# A minibinder against an ASCH domain-containing protein

The starting design was a 67-residue, three-helix minibinder set against an ASCH domain-containing protein from Alphaproteobacteria.

Starting binder: MESEEEKRERMRRLLRELREAAREIRRRYPLSREEYEELVEAIREIMYEKFGEFDDDLVWSVVYGSR

Target: MPAPRDALEHFAFGDSPATADALLALVLQGKKTATCWAASQGLKGSAPNARYVVLDGAGAPRAVIESTELVQRRFDEVPADFAAEEGEGDLSRAHWAAVHEDCFTREGTFAPDMALWCERFRLVEIIGEGADQ

Predicted complex (target, then binder):
């Protein structure tokens, strides 16, 4: 009767295996509690209070997180506290903006007023080897 | 005749469909590492047939639901 992990949405953070591993490490350390993506790509299965399995860069399940807030914001209106919660670099909005402008430019979605889905989450479970056993 | 912008829009729609299909697979089944590698290869073949040359990390992001 429980909602097992294999029924949850599975995804990796970042845009490559290396960044997926790096961002996952921030989640496991409690440093990353937020993420965002271009709203033009859709909700990707996200919903308030939903749980997700976070994959590492090799596709292995490593964490369960739970959405605590899902709102749409313009890129140029993302607040500094949200930027810090993404956990990267010196945690400044300026660093967040530089990294995300670069990422969104590579995807072909960047504009200063682009809409982002902005999601806050909490770590619910750390999955180790043999967690499925 | 299709403009460059229209070609890019068609490409984005096809990629969105591939992302949605991969999302359904990831949601329905707990996949092993080996099975994820197989899915990457399958999506790479489809993308090769549809688009020709592309950035290999794009295949990864389609399969893993990049955020």
């Amino acid at each position: 009767m429980p909602a097992p992990r294999d029924a949850l949405e599975h995804f990796a953070f970042g845009d490559s295996p290396a960044t997926a591993d790096a961002l996952l490490a921030l989640v496991l350390q409690g440093k990353k509690t937020a993420t965002c993506w271009a709203a033009s790509q859709g909700l990707k299965g996200s919903a308030p209070n939903a749980r997700y399995v976070v994959l590492d860069g090799a596709g292995a399940p490593r964490a369960v997180i739970e959405s605590t807030e899902l709102v749409q914001r313009r890129f140029d209106e993302v607040p500094a506290d949200f930027a810090a919660e993404e956990g990267e670099g010196d945690l400044s909005r300026a660093h967040w903006a530089a990294v995300h402008e670069d990422c969104f430019t590579r995807e072909g979605t960047f504009a200063p007023d682009m809409a982002l889905w902005c999601e806050r989450f909490r770590l619910v479970e750390i999955i180790g080897e043999g967690a499925d056993q | 005749m299709e403009s460059e912008e229209e070609k890019r829009e068609r490409m984005r729609r096809l990629l969105r469909e591939l992302r949605e299909a991969a999302r359904e697979i990831r949601r329905r089944y707990p996949l092993s590492r080996e099975e994820y590698e197989e899915l990457v290869e399958a999506i790479r073949e489809i993308m090769y047939e549809k688009f020709g040359e592309f950035d290999d990390d794009l295949v990864w992001s389609v399969v893993y639901g990049s955020r």

All structures and outcomes were computed rather than measured, with each effect judged by comparing predicted interfaces. Residues belong to the binder unless marked as the target's.

The binder lay mostly along the target loop running from E9 to S16. From helix 1, R23 formed a salt bridge with target E9, and R26 hydrogen-bonded to the backbone of target H10. Helix 2 rested on target L55 and A58, while W60 in helix 3 covered target A12, D15, S16, P17 and A20. At the C-terminus, Y64, S66 and R67 hydrogen-bonded to the target loop's backbone, and R67 also paired with target E119.

Each variant was made from the baseline, the best design up to that point, and compared with it.

## 1. Position 16

Replacing R with Q at position 16 was predicted to improve binding. In helix 1, arginine had only grazed target S40, Q41 and G42. Glutamine settled against target Q41 and hydrogen-bonded to its backbone, suggesting that a shorter, neutral amide fitted this spot better. Although D57 now lay near the similarly negative target D15, the variant became the baseline.

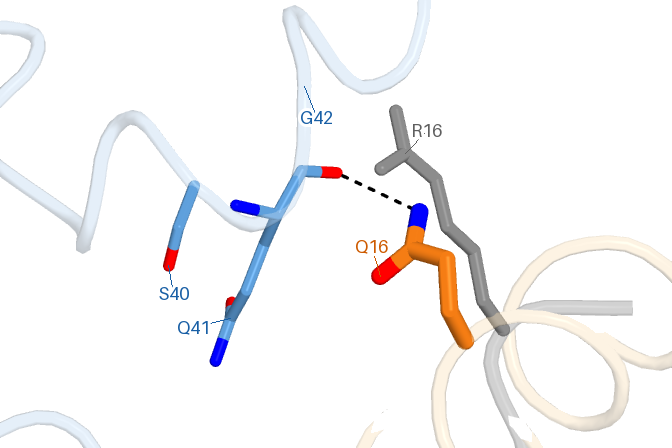
R to Q at position 16, with the old side chain in gray, the new one in orange and target S40, Q41 and G42 in blue. Only one of the repeated predictions is pictured each time, with dashes for its possible hydrogen bonds; the discussion ignores those that don't recur across predictions.

## 2. Positions 55 and 67

D to E at position 55, together with R to H at position 67, was predicted to impair binding. The variant could not be placed reliably on the target. Loop residue D55 had only brushed target R106, whereas R67 had lain against target F11 and W37 and paired with target E119. Shorter, mostly uncharged histidine would struggle to keep that salt bridge, though neither replacement was tested alone.

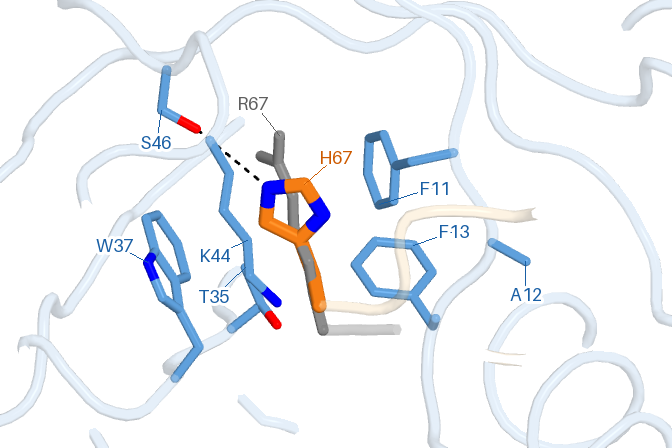
R to H at position 67, among target residues including F11, W37, K44 and S46.

## 3. Positions 19 and 33

This variant combined R to V at position 19 with R to A at position 33 and was predicted to impair binding severely. R19 in helix 1 had leaned on target Q41, and R33 in helix 2 on target A58. The smaller side chains may have fallen short of these partners, but no dependable arrangement emerged to show which loss mattered.

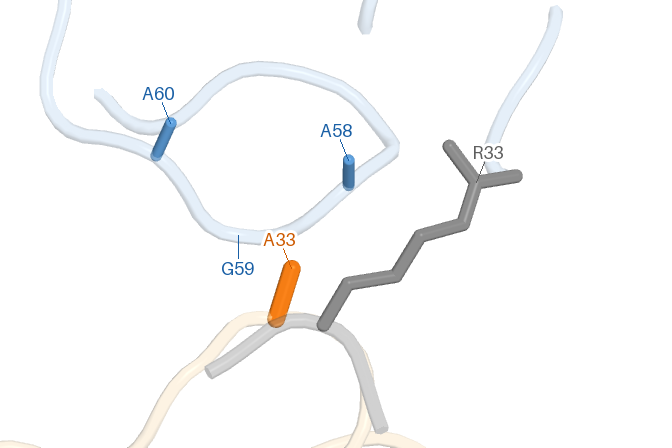
R to A at position 33, laid onto the earlier design's pose beside target A58, G59 and A60.

## 4. Position 66

S to W at position 66 was predicted to impair binding. Serine in the tail had hydrogen-bonded to the backbone of target G14 and, through its own backbone, to target K44. With tryptophan the binder's placement became uncertain, perhaps because the indole was too bulky to lie so close to the target loop.

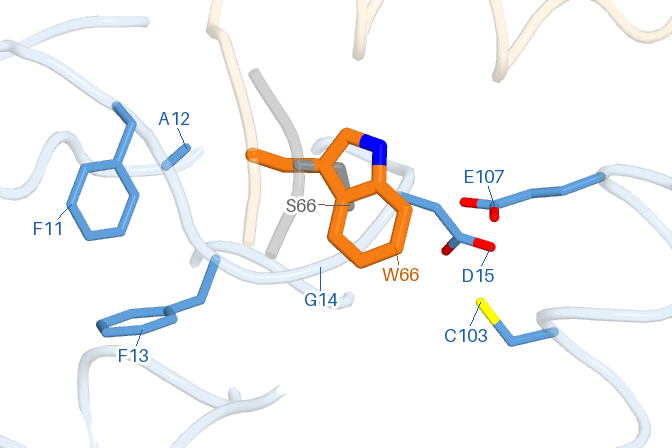
S to W at position 66, with target F11 through D15, C103 and E107.

## 5. Positions 57 and 60

Pairing D to N at position 57 with W to F at position 60 was predicted to improve binding greatly. Both sat in helix 3. Asparagine removed a negative charge beside target D15 and hydrogen-bonded to that residue, plausibly turning repulsion into attraction. Phenylalanine covered the same patch as tryptophan, target A12, D15, S16, P17 and A20, with a smaller ring. This comparison could not divide the credit, and both replacements were carried forward.

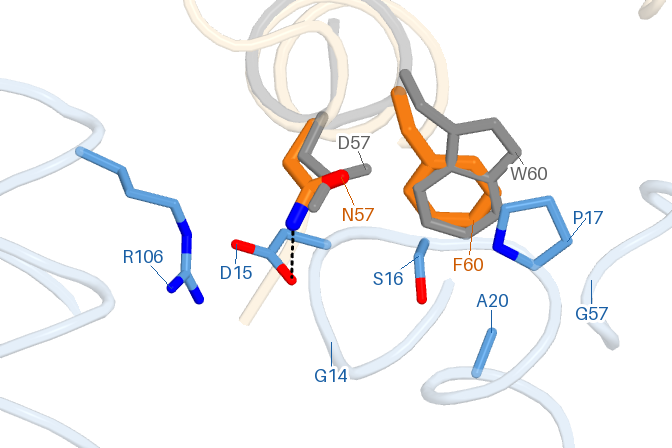
W to F at position 60 and D to N at position 57, near target D15, S16, P17 and A20.

## 6. Positions 27, 31 and 60

Together, R to N at position 27, L to F at position 31 and F to Q at position 60 were predicted to impair binding sharply. In helix 1, N27 traded a salt bridge with target E9 for hydrogen bonds to that residue and the backbone of target H10. Loop position 31 stayed at the fringe. Q60 only skimmed the patch that phenylalanine had covered, and N57 lost its hydrogen bond to target D15, although R26 gained contact with target L55. Losing the ring was a likely cause, but it was not isolated.

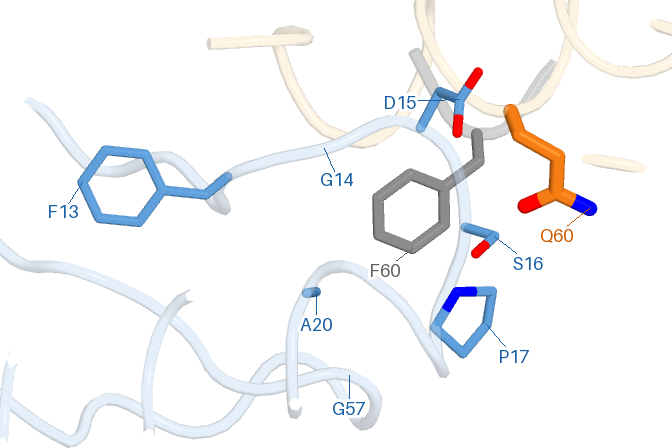
F to Q at position 60, facing target F13 through P17, A20 and G57.

## 7. Position 60

The reversal of F to W at position 60 was predicted to impair binding. Tryptophan touched the same target residues, but the hydrogen bond between N57 and target D15 disappeared. Phenylalanine therefore contributed in its own right when N57 was present, possibly because its smaller ring let helix 3 sit where that bond could form.

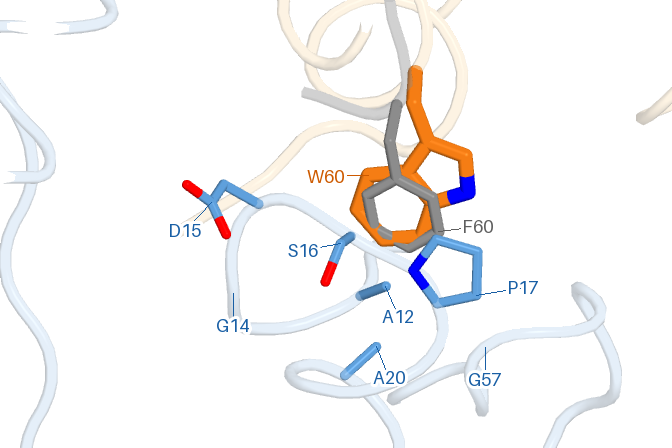
F to W at position 60, with target A12, D15, S16, P17 and A20.

## 8. Position 66

Changing S to Y at position 66 was predicted to impair binding markedly. Tyrosine spread over target A12, G14, D15 and S16, hydrogen-bonding to the target backbone at S16 instead of G14. Meanwhile, F60 lost contact with target A12 and D15, and N57 lost its hydrogen bond to target D15. The new ring apparently competed for surface that helix 3 already used.

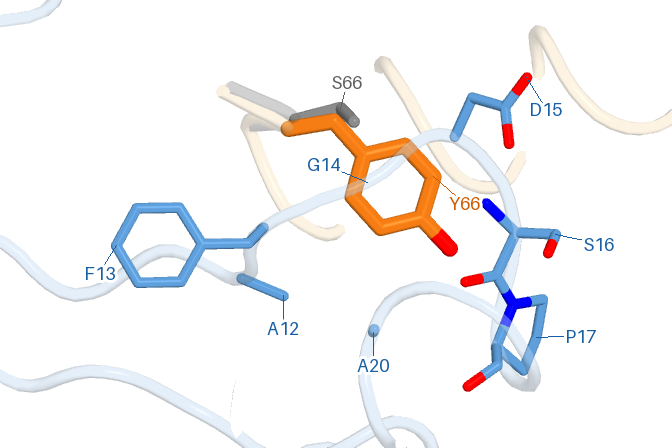
S to Y at position 66, alongside target A12 through P17 and A20.

## 9. Positions 36 and 64

A variant with Y to L at position 36 and Y to F at position 64 was predicted to impair binding. Both residues, in helices 2 and 3 respectively, still touched target G59, and F64 kept the packing and backbone hydrogen bond with target A12. These local contacts did not explain the result. Elsewhere, R27 lost its salt bridge with target E9 and R33 left target A58, hinting at a shift in the binder's seating.

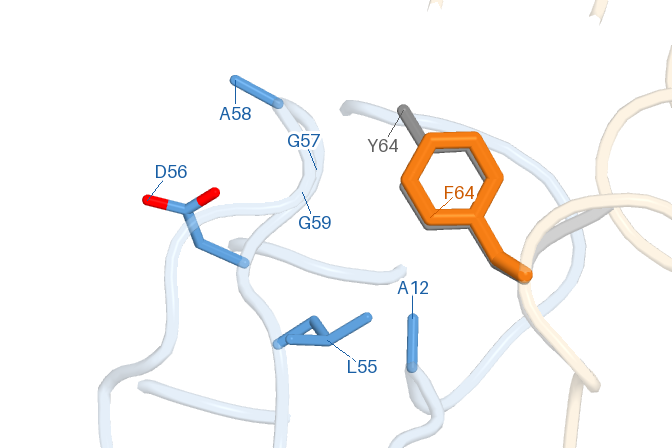
Y to F at position 64, near target A12 and L55 through G59.

## 10. Position 67

On its own, R to Y at position 67 was predicted to impair binding severely. The complex no longer had a well-defined arrangement. Arginine had combined packing against target F11 and W37 with hydrogen bonds to target S46 and the backbone of target K44, plus the salt bridge to target E119. Tyrosine offered a ring but no positive charge, so aromatic bulk seemed insufficient here.

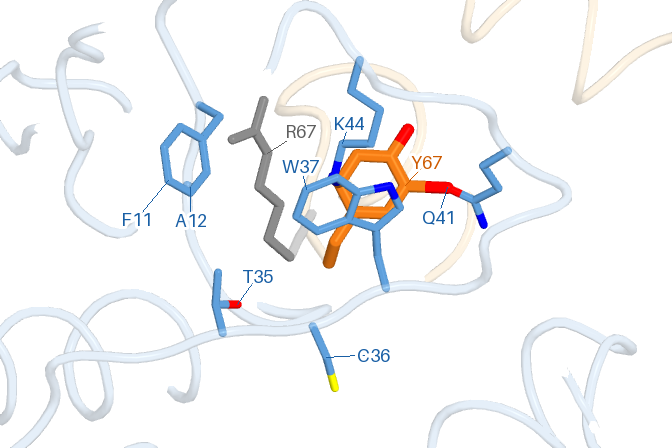
R to Y at position 67, with target F11, T35, W37 and K44.

## 11. Position 12

R to N at position 12 left predicted binding essentially unchanged. Neither side chain made a lasting contact with the target from this part of helix 1, which fitted the neutral outcome. The baseline kept arginine.

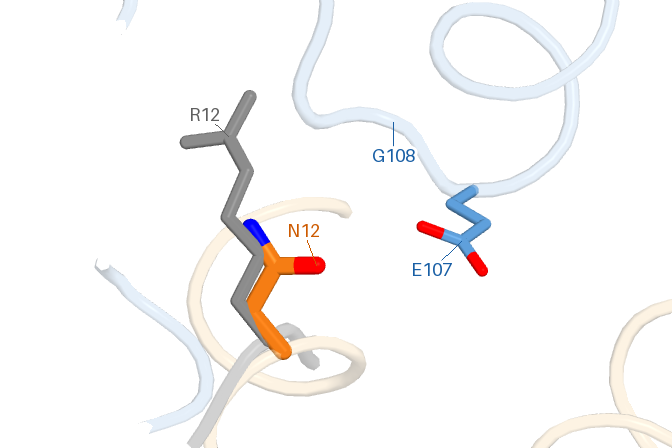
R to N at position 12, with target E107 and G108.

## 12. Positions 16 and 61

Combining Q to N at position 16 with S to Y at position 61 was predicted to impair binding heavily. Q16 had hydrogen-bonded to the backbone of target Q41, and S61 in helix 3 to target E107. Asparagine may have been too short, or tyrosine too large, but the modelled complex was too uncertain to tell.

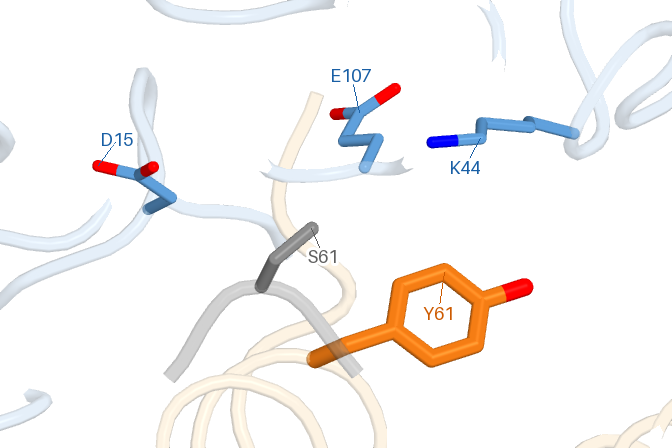
S to Y at position 61, near target D15, K44 and E107.

## 13. Positions 19, 31 and 60

The replacements R to E at position 19, L to D at position 31 and F to N at position 60 were jointly predicted to impair binding greatly. No trustworthy placement was found. R19 had rested on target Q41, while L31 had hardly reached target G59. As in variant 6, a polar amide replaced the ring at position 60, a plausible cost, although the added negative charges could also have contributed.

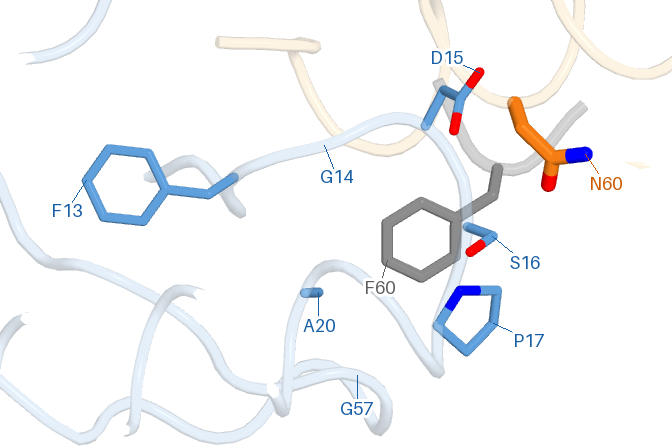
F to N at position 60, opposite target F13 through P17, A20 and G57.

## 14. Position 64

Y to P at position 64 was predicted to impair binding by a wide margin. Tyrosine had touched target A12 and G59 and shared a backbone hydrogen bond with target A12, but the variant's position was unresolved. Proline lacks both the aromatic ring and a backbone amide hydrogen, and it probably distorted the end of helix 3.

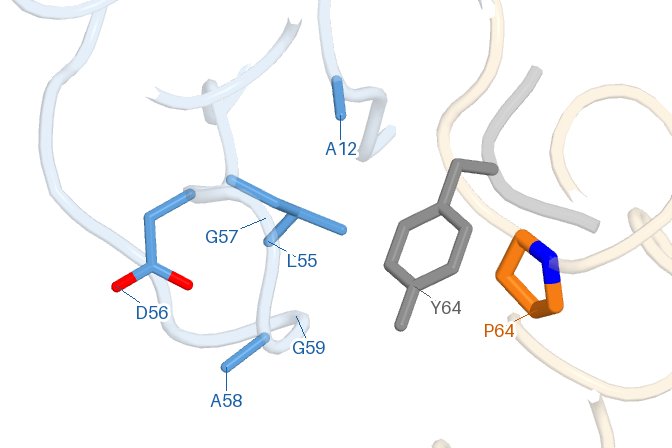
Y to P at position 64, beside target A12 and L55 through G59.

## 15. Positions 20, 58 and 67

This variant carried E to M at position 20, L to Y at position 58 and R to L at position 67, and was predicted to impair binding drastically. Its contacts could not be read reliably. Previously, E20 in helix 1 had lacked a stable partner, and L58 in helix 3 had lain against target E107. Leucine could not supply the polar side-chain contacts of R67, making that replacement the leading suspect in light of variant 10.

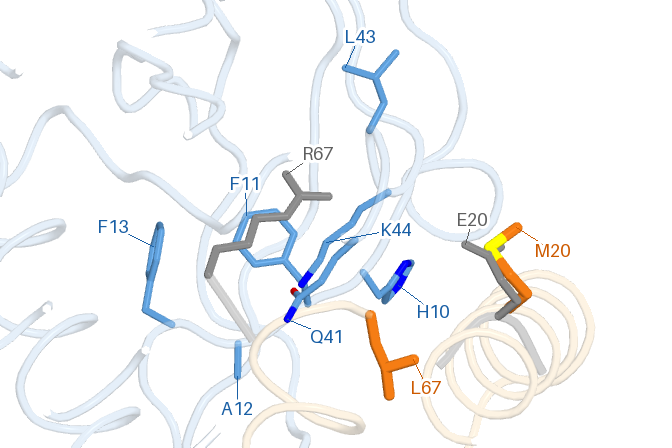
R to L at position 67 and E to M at position 20, laid onto the earlier design's pose with target H10 through F13, Q41, L43 and K44.

## 16. Positions 11 and 12

M to R at position 11 and R to L at position 12 were together predicted to improve binding. Neither position had consistently reached the target before. Now L12 rested on target G108, R11 brushed target R106, and R8 hydrogen-bonded to the backbone of target G108. In the tail, R67 added contact with target F13 and T35. Glycine leaves its backbone accessible, which may have let leucine draw helix 1 closer. Both replacements entered the baseline, their separate shares unknown.

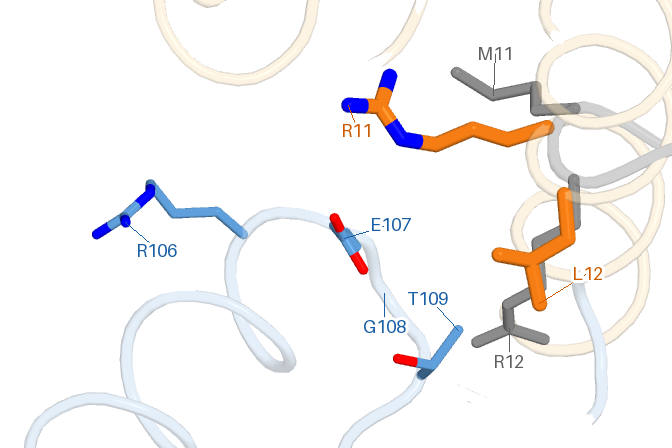
R to L at position 12 and M to R at position 11, next to target R106 through T109.

## 17. Position 66

Replacing S with G at position 66 was predicted to impair binding. Glycine kept the hydrogen bond to target K44 but bonded to the target backbone at A12 instead of G14. Although L12 and L15 gained contacts, R8, Q16 and N57 lost their hydrogen bonds to the target backbone at G108, Q41 and D15. A more flexible tail without the serine hydroxyl may have let the whole binder shift.

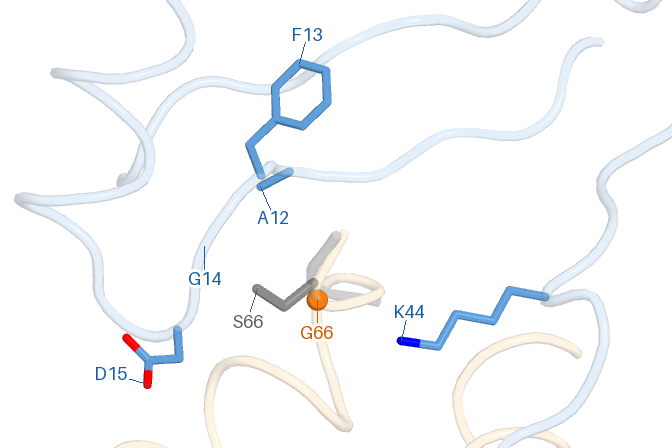
S to G at position 66, with target A12 through D15 and K44.

## 18. Positions 26 and 56

R to Q at position 26, made alongside D to N at position 56, was predicted to impair binding strongly. The binder had no clear resting place on the target. R26 had hydrogen-bonded to the backbone of target H10, whereas D56 in helix 3 had scarcely met target D15. Glutamine's shorter reach was the more obvious explanation, though an effect of N56 could not be excluded.

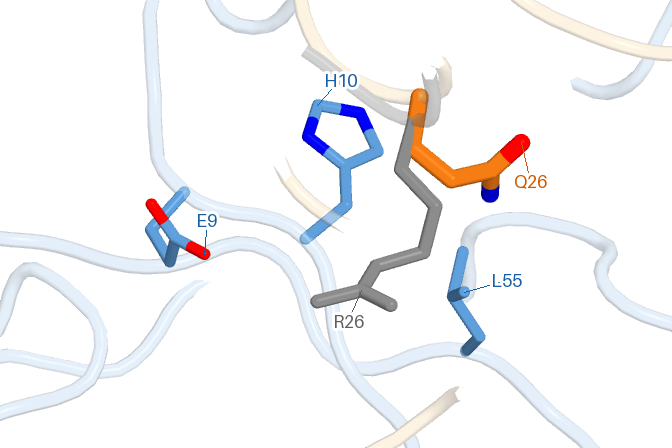
R to Q at position 26, laid onto the earlier design's pose near target E9, H10 and L55.

## 19. Positions 30, 35 and 59

The combination of P to L at position 30, E to D at position 35 and V to I at position 59 was predicted to improve binding. Loop residue L30 touched target D6, as proline had, while positions 35 and 59, in helices 2 and 3, still had no regular target partner. R11 gained hydrogen bonds to the target backbone at R106 and E107, while F60 left target G57 and S61 lost its bond to target E107. The benefit seemed indirect and could not be assigned to any one replacement. All three were kept.

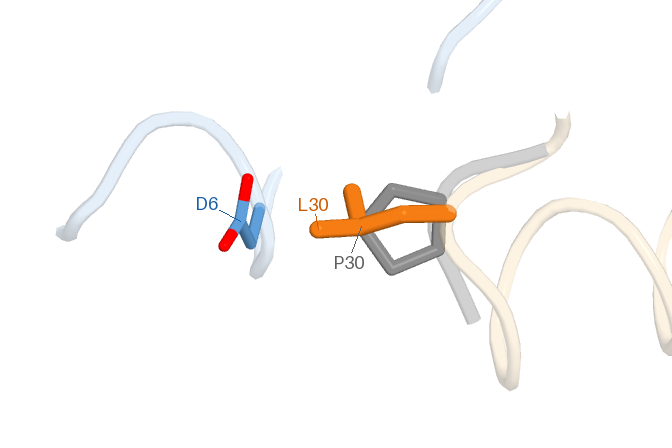
P to L at position 30, beside target D6.

## The resulting design

Variant 19 was the best overall and was predicted to bind far better than the starting design. It carried the replacements from variants 1, 5, 16 and 19, and its interface was modelled with confidence.

Final binder: MESEEEKRERRLRLLQELREAAREIRRRYLLSREDYEELVEAIREIMYEKFGEFDDNLIFSVVYGSR

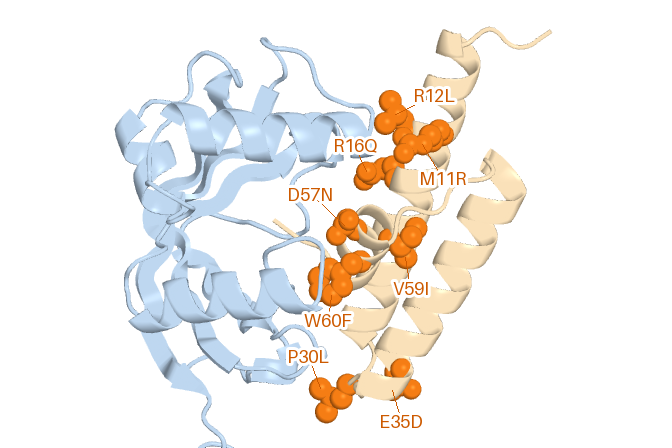
The whole final complex, with the target in pale blue, the binder in pale orange and the side chains that differ from the start as orange spheres.

## What this target wanted from a binder

The predictions favored a tail hydrogen-bonded along the target loop and ending in arginine at position 67, long enough to lie against target F11 and W37 and charged to pair with target E119. Position 66 suited small, polar serine over either a large ring or glycine. In helix 3, the preferred combination was compact, aromatic F60 over target P17 and A20, neutral N57 beside target D15, and Y64 with its backbone bonded to target A12.

Along helix 1, the favored designs offered hydrogen bonds to exposed target backbone: R26 to target H10, Q16 to target Q41, and R8 and R11 to target R106 through G108, with nonpolar L12 alongside.

The predictions argued against replacing R67, adding bulk at position 66 or putting proline at position 64. Less directly, because other replacements accompanied them, they also disfavored polar amides at position 60, an acid at position 57 and shorter side chains in place of R19, R26 or R33.